Edits to a minibinder against an SRPBCC domain-containing protein

The target is an SRPBCC domain-containing protein from a Gammaproteobacteria bacterium.

Target sequence: MSLHNHLELMPSVATRAVTVRVSRQFTGTIECVFDAWLDPVTAGSFLFATDAGEVVRTEIDARIGGRFSFVRRENGTEIRRAGEYLSIDRPHLLAFSLSDNTRKPTDDRVIIELASVGLGSLLVLTHEMGLERYADRHRVESEWRRRLGMLAFICPIPRGAHFSPVQRRSVTLV

Starting binder sequence: MKNLKGLRLMYMVFKKMREEYGSLEKFTDEEFEEKLEEFVEKNPEYKAKYEELKNGFSEMSEDQFMSMLSQYRKLL

A model of the two together, with the target as the first chain:
């Protein structure tokens, strides 16, 4: 067996073959934009709400290994999205797993990176999922673009910078 | 946090307006107000959303409310 063939037999690090990447500039600071993801009320307003449904319950345990759960009520039906925080490096990096409640449970991975640009910020979002999810890639991209559009309304101008350390500890209920 | 339900309603109205008229930033303030009135008259579902939005900011004068909408239209 050649060394080349032996190396090909070793497990690879990559576990999710499909990647969706979107980016958006915001007028708000990286702190404002970052903190909106971990505040239960703010996150509930943009992250999993849809035109047809509002988030009615939010639970966030904002620590590495902590879990989150959002419940949206839509046409009399409750839809749950949940996951686990994989990395929290305020205000530059947030990563979490995410389950699709409407399909066989899978752990997608979402990575958010923020950098200051002038007085505002640039967010780059990477959503990683299994090859079986390839047909979903354009829907996933479209959904993230809509979610980030709403987030821009929440953090439009850096007024009264975020002061609360509470966003690093979860206390939930909307 | 500010009136997040109001901001969400505003986003929904503006998103639909953008689909019909293109970028809302291109309008002057006066043109935007005219297009908003036209849009609301043509779209009963969004008329109800717009009225709920106005009620969510009822402490503002009408001029203050329109000024706020005019500033926010540029974010979408």
């Amino acid at each position: 067996m050649s060394l080349h063939n032996h190396l090909e037999l070793m497990p690879s690090v990559a576990t999710r073959a499909v990647t969706v990447r979107v980016s958006r500039q915001f007028t708000g600071t990286i702190e404002c934009v970052f903190d909106a993801w971990l505040d239960p009320v703010t996150a509930g307003s943009f992250l999993f709400a849809t035109d047809a449904g509002e988030v009615v319950r939010t639970e966030i345990d904002a620590r590495i290994g902590g879990r989150f759960s959002f419940v949206r009520r839509e046409n009399g039906t409750e839809i749950r999205r949940a996951g686990e925080y994989l990395s929290i490096d305020r205000p530059h990096l947030l990563a979490f797993s995410l389950s699709d409640n409407t399909r066989k449970p899978t752990d997608d991975r979402v990575i958010i990176e923020l950098a200051s640009v002038g007085l505002g910020s640039l967010l780059v979002l990477t959503h990683e999922m299994g090859l079986e999810r390839y047909a979903d890639r354009h829907r996933v991209e479209s959904e993230w673009r809509r979610r980030l559009g709403m987030l821009a309304f929440i953090c439009p101008i850096p007024r009264g910078a975020h002061f609360s350390p509470v966003q690093r500890r979860s206390v939930t209920l909307v | 946090m500010k009136n997040l339900k109001g901001l969400r309603l505003m986003y929904m109205v503006f998103k639909k307006m953008r689909e019909e008229y293109g970028s809302l930033e291109k309008f002057t303030d006066e043109e935007f107000e005219e297009k908003l009135e036209e849009f609301v008259e043509k779209n009963p579902e969004y008329k109800a959303k717009y009225e709920e939005l106005k009620n969510g900011f009822s402490e503002m004068s009408e001029d203050q409310f329109m000024s706020m909408l005019s500033q926010y239209r540029k974010l979408l």

All structures and binding outcomes here are computed predictions, not measurements.

Trial 1. Problem: How do Leu7 to Ile and Tyr11 to Phe, both in the binder's first helix, compare with the start? Solution: They give a predicted loss. Leu7 grazes target Met150 and Phe153, while Tyr11 lies against Gly149, Met150 and Phe153 and hydrogen-bonds to the backbone of Arg146. Phe lacks the hydroxyl for such a bond, which may matter here, but the variant has no reliable pose to inspect. The start remains the working design.

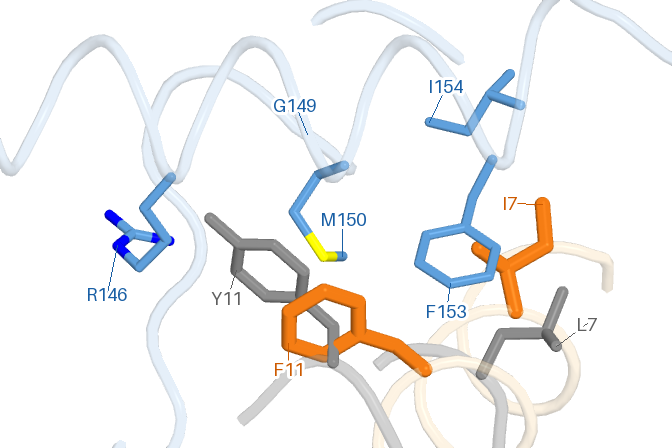
Leu7 to Ile and Tyr11 to Phe near target Arg146, Met150 and Phe153, with old side chains gray, new ones orange and target residues blue. Only one of the repeated predictions is pictured each time, with dashes for its possible hydrogen bonds; the text counts only contacts that most of the models share.

Trial 2. Problem: What follows from Met1 to His, at the binder's N-terminus, with Lys74 to Leu in helix 4? Solution: The calculation disfavors the pair. Met1 rests on target Thr42, and Lys74 has no consistent partner. With the variant's placement uncertain, the contacts do not reveal which edit is responsible. Neither is kept.

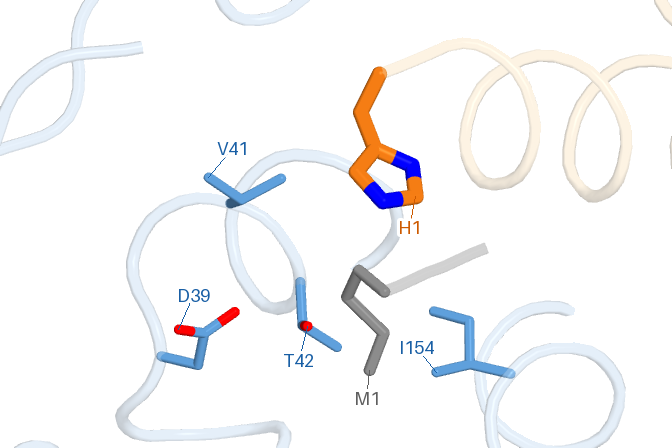
Met1 to His, overlaid on the earlier pose, near target Asp39, Val41 and Thr42.

Trial 3. Problem: What if Met1 to His comes with Lys15 to Thr, in helix 1? Solution: The result is a large predicted gain, and this becomes the working design. The pose shifts, and His1 trades the old contact with target Thr42 for one with Val41 and a hydrogen bond to Asp39. Lys15 had a salt bridge with target Asp51 but also lay against the positively charged Arg146, which the short, neutral Thr only brushes. Relief of that repulsion may outweigh the lost bridge, though neither edit is tested alone.

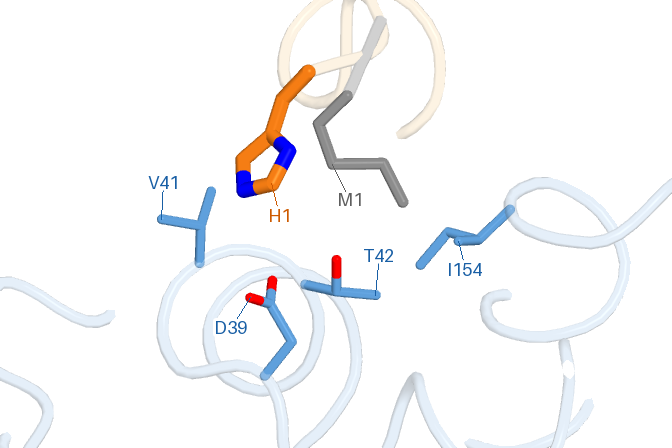
Met1 to His beside target Asp39, Val41 and Thr42.

Trial 4. Problem: How does the design fare with Met68 to Leu and Leu75 to Tyr, both in helix 4? Solution: A large loss is predicted, so both are dropped. Met68 makes no lasting target contact, whereas Leu75 leans on target Phe153 and hydrogen-bonds through its backbone to Arg24. A bulkier ring might disturb both interactions, but no dependable pose confirms this.

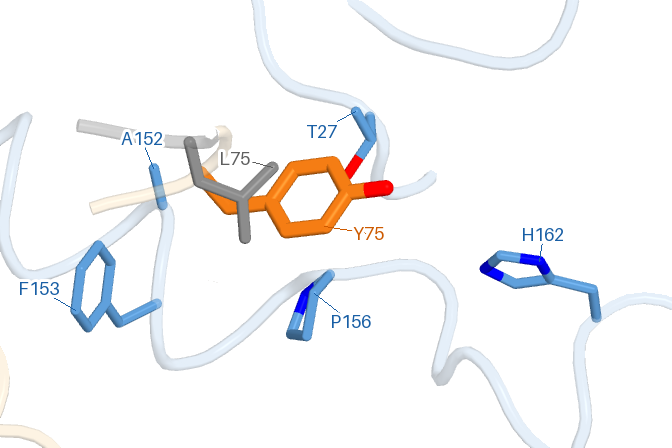
Leu75 to Tyr, overlaid on the earlier pose, near target Phe153 and Pro156.

Trial 5. Problem: What is the effect of Lys2 to Leu, in the opening loop, with Leu4 to Phe in helix 1? Solution: The pair is strongly disfavored by the calculation and is set aside. Phe4 retains the leucine's contacts with target Val41, Ser45 and Ile154 and adds Thr42, while Leu2 touches Ile157. However, the hydrogen bond from Lys2 to the Ile154 backbone disappears, as does the one from binder Arg8 to the target Gly53 backbone. The extra packing apparently fails to compensate.

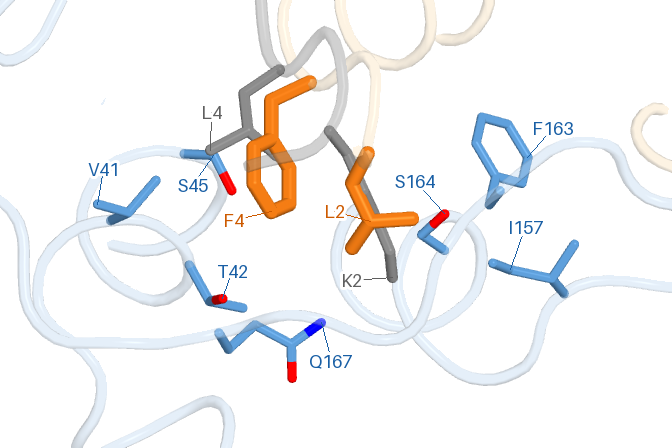
Lys2 to Leu and Leu4 to Phe among target Val41, Thr42, Ser45 and Ile157.

Trial 6. Problem: What comes of Lys2 to Phe together with Leu75 to Gly? Solution: They bring a large predicted loss and are discarded. The model cannot place this variant with confidence. Phe has no side-chain donor for the bond that Lys2 makes to target Ile154, and Gly offers no side chain to Phe153 and may loosen helix 4. Either could be costly.

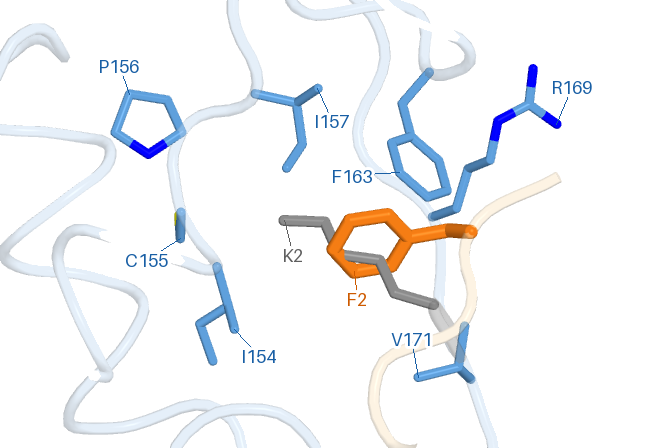
Lys2 to Phe near target Ile154, Pro156 and Ile157.

Trial 7. Problem: How do Leu4 to Glu and Leu7 to His, a helical turn apart, perform? Solution: The calculation strongly disfavors them, and the working design stands. Leu4 sits against target Val41, Ser45 and Ile154, and Leu7 lightly touches Met150, Phe153 and Ile154. No clear pose emerges, but a charge and a polar ring plausibly suit this mostly nonpolar surface poorly.

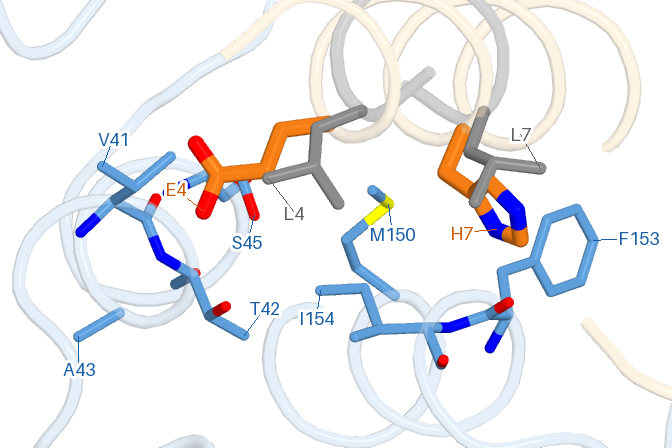
Leu4 to Glu and Leu7 to His, overlaid on the earlier pose, near target Val41, Met150 and Ile154.

Trial 8. Problem: What happens with Arg8 to Leu in helix 1 and Ser67 to Tyr in helix 4? Solution: The predicted loss is large, and neither edit stays. Arg8 forms a salt bridge with target Glu54, hydrogen-bonds to the backbone of Thr50 and Gly53, and lies along Ala49 and Met150. Leu cannot supply those polar interactions. Since Ser67 has no regular target contact, position 8 is the likelier cause, although the new pose is unresolved.

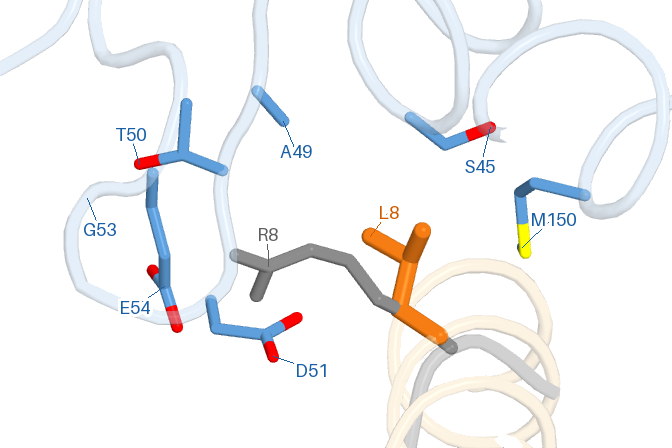
Arg8 to Leu, overlaid on the earlier pose, near target Thr50, Gly53 and Glu54.

Trial 9. Problem: How does helix 1 respond to Leu4 to Lys and Met12 to Lys? Solution: This variant is heavily disfavored by the calculation and is not adopted. Met12 rests on target Asp51, so Lys there might form a salt bridge, but Lys4 would bring charge to nonpolar Val41 and Ile154. That penalty may dominate, though there is no trustworthy pose to check.

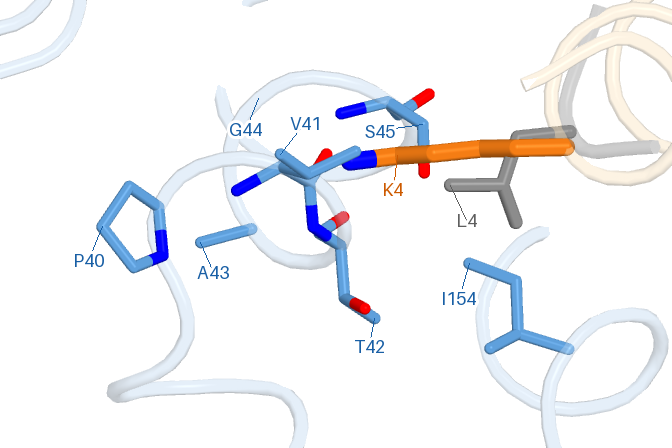
Leu4 to Lys, overlaid on the earlier pose, near target Val41, Ser45 and Ile154.

Trial 10. Problem: What do Leu7 to Pro and Tyr72 to Ile, in helices 1 and 4, do? Solution: They produce a large predicted loss, leaving the working design unchanged. The binder's position becomes uncertain. Proline lacks a backbone NH and could distort the helix where Leu7 meets the target. Ile also removes the ring with which Tyr72 covers target Phe153 and Pro156.

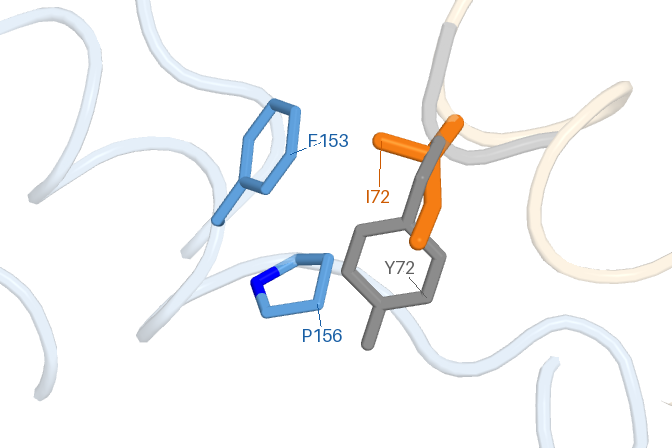
Tyr72 to Ile, overlaid on the earlier pose, near target Phe153 and Pro156.

Trial 11. Problem: What is the outcome of Met12 to Val with Leu76 to Asn, at the binder's C-terminus? Solution: A large predicted loss rules the pair out. Val12 still meets target Asp51, but Asn76 gives up the leucine's contact with Phe153 and only skims Arg24 and Gly149. Binder Leu75 also loses its backbone bond to Arg24, and Leu4 its contact with Ser45. This suggests that a nonpolar last residue helps seat the binder, though Val12 may share the blame.

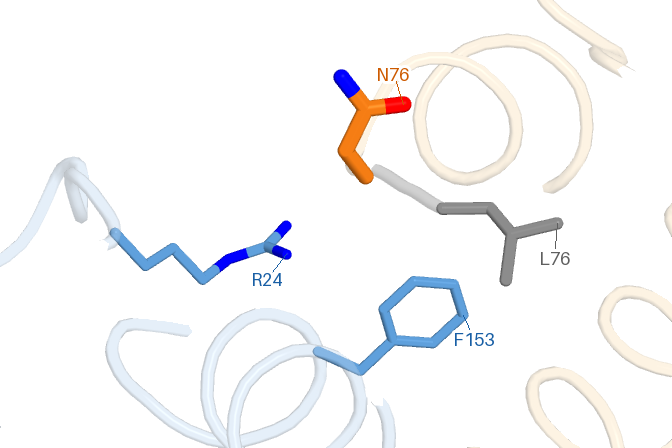
Leu76 to Asn beside target Arg24 and Phe153.

Trial 12. Problem: How do Leu4 to Ala and Phe14 to Ile, both in helix 1, compare with the working design? Solution: The calculation disfavors them by a wide margin, and they are left behind. Ala probably cannot span target Val41, Ser45 and Ile154 as Leu does, and Ile changes the shape presented to Phe153. Without a settled pose, the two effects cannot be separated.

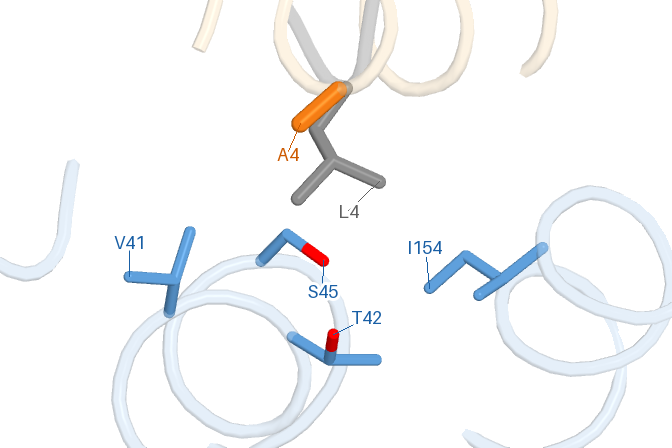
Leu4 to Ala, overlaid on the earlier pose, near target Val41, Ser45 and Ile154.

Trial 13. Problem: What results from Leu4 to Tyr with Tyr11 to His? Solution: The pair gives a large predicted loss and is rejected. No convincing pose is found. Tyr may be too bulky for the leucine's place by target Val41 and Ile154. His, smaller and more polar than Tyr11, may cover the target helix from Arg146 to Phe153 less well.

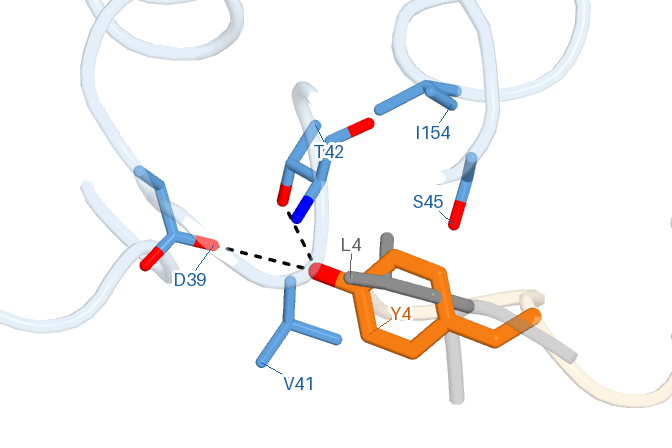
Leu4 to Tyr near target Val41, Ser45 and Ile154.

Trial 14. Problem: Where do Leu7 to His and Phe14 to Tyr leave the design? Solution: They are strongly disfavored by the calculation, so neither carries forward. Both original side chains touch target Phe153, and both replacements add polar groups that would need partners if buried. That could explain the result, but the variant's pose is too uncertain to say.

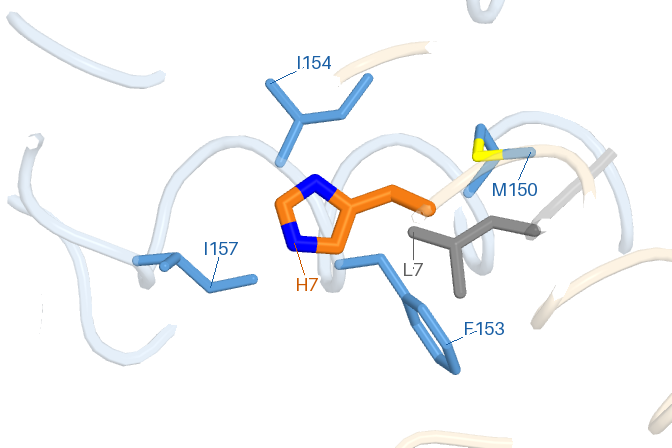
Leu7 to His near target Met150, Phe153 and Ile154.

Trial 15. Problem: What do Leu7 to Ile and Tyr11 to Phe do in a binder carrying His1 and Thr15? Solution: They yield a predicted gain and join the working design. The pose shifts, and where Leu7 made only glancing contacts, Ile7 sits against target Phe153 and Val174. Phe11 gives up the hydrogen bond to Arg146 but still packs with it and with Gly149, Met150 and Phe153. Binder Leu76 gains a backbone bond to target Arg24. The same pair was disfavored in trial 1, so its value depends on the edits at positions 1 and 15, perhaps through the way they seat the helix.

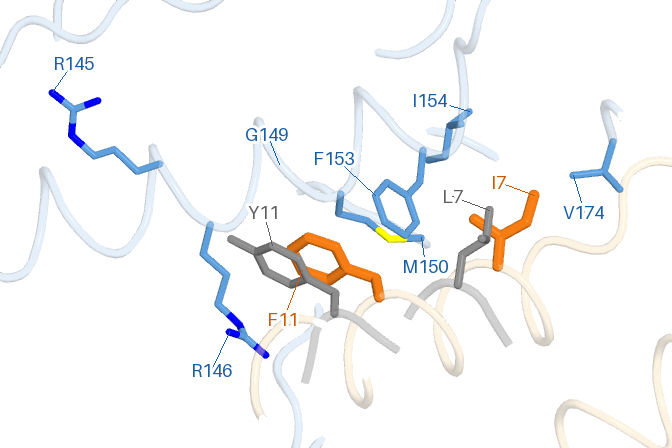
Leu7 to Ile and Tyr11 to Phe among target Arg146, Met150, Phe153 and Val174.

Trial 16. Problem: What is the effect of Phe14 to Leu with Thr28 to Ser, in a binder loop? Solution: The calculation favors the pair, and both are kept. Leu14 meets target Phe153 as Phe did, so an aromatic ring appears unnecessary there. Residue 28 has no stable target contact before or after, and binder Leu75 loses its contact with target Pro156. The contacts do not explain the gain.

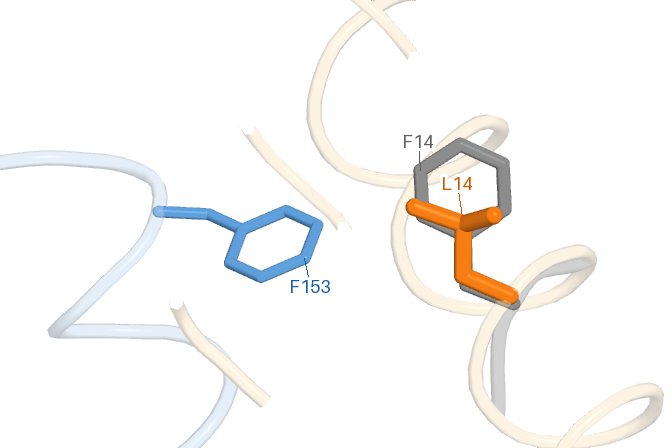
Phe14 to Leu beside target Phe153.

The best design overall carries His1, Ile7, Phe11, Leu14, Thr15 and Ser28. It shows a large predicted gain over the start, with a confidently modelled interface.

Final binder sequence: HKNLKGIRLMFMVLTKMREEYGSLEKFSDEEFEEKLEEFVEKNPEYKAKYEELKNGFSEMSEDQFMSMLSQYRKLL

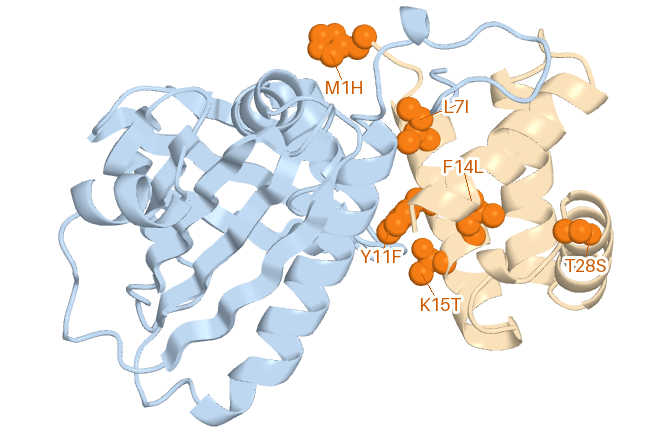
The final complex, with the target pale blue, the binder pale orange and side chains that differ from the start as orange spheres.

What does this target want from a binder? The predictions favor a largely nonpolar cluster around target Phe153, formed by binder Ile7, Met10, Phe11 and Leu14 on one side of the sequence and Tyr72, Leu75 and Leu76 on the other. They also favor Leu4 against target Val41, Ser45 and Ile154: every variant with a smaller, aromatic or charged residue there fares far worse, though each carries a second edit.

Polar contacts complete the modelled interface. Binder Arg8 pairs with target Glu54 and the Thr50 backbone, Lys2 bonds to the Ile154 backbone, and the backbones of Leu75 and Leu76 bond to Arg24. Met12 rests on target Asp51. Short, neutral Thr15 is favored over Lys near target Arg146 when paired with His1, although the His1 bond to Asp39 is not among the final contacts.

The predictions argue against nonpolar replacements for Lys2 or Arg8, proline within helix 1, and added polarity at positions 4, 7, 14 and 76. Because all edits come in pairs, these preferences are inferences, and a pair disfavored in one design can be favored in another.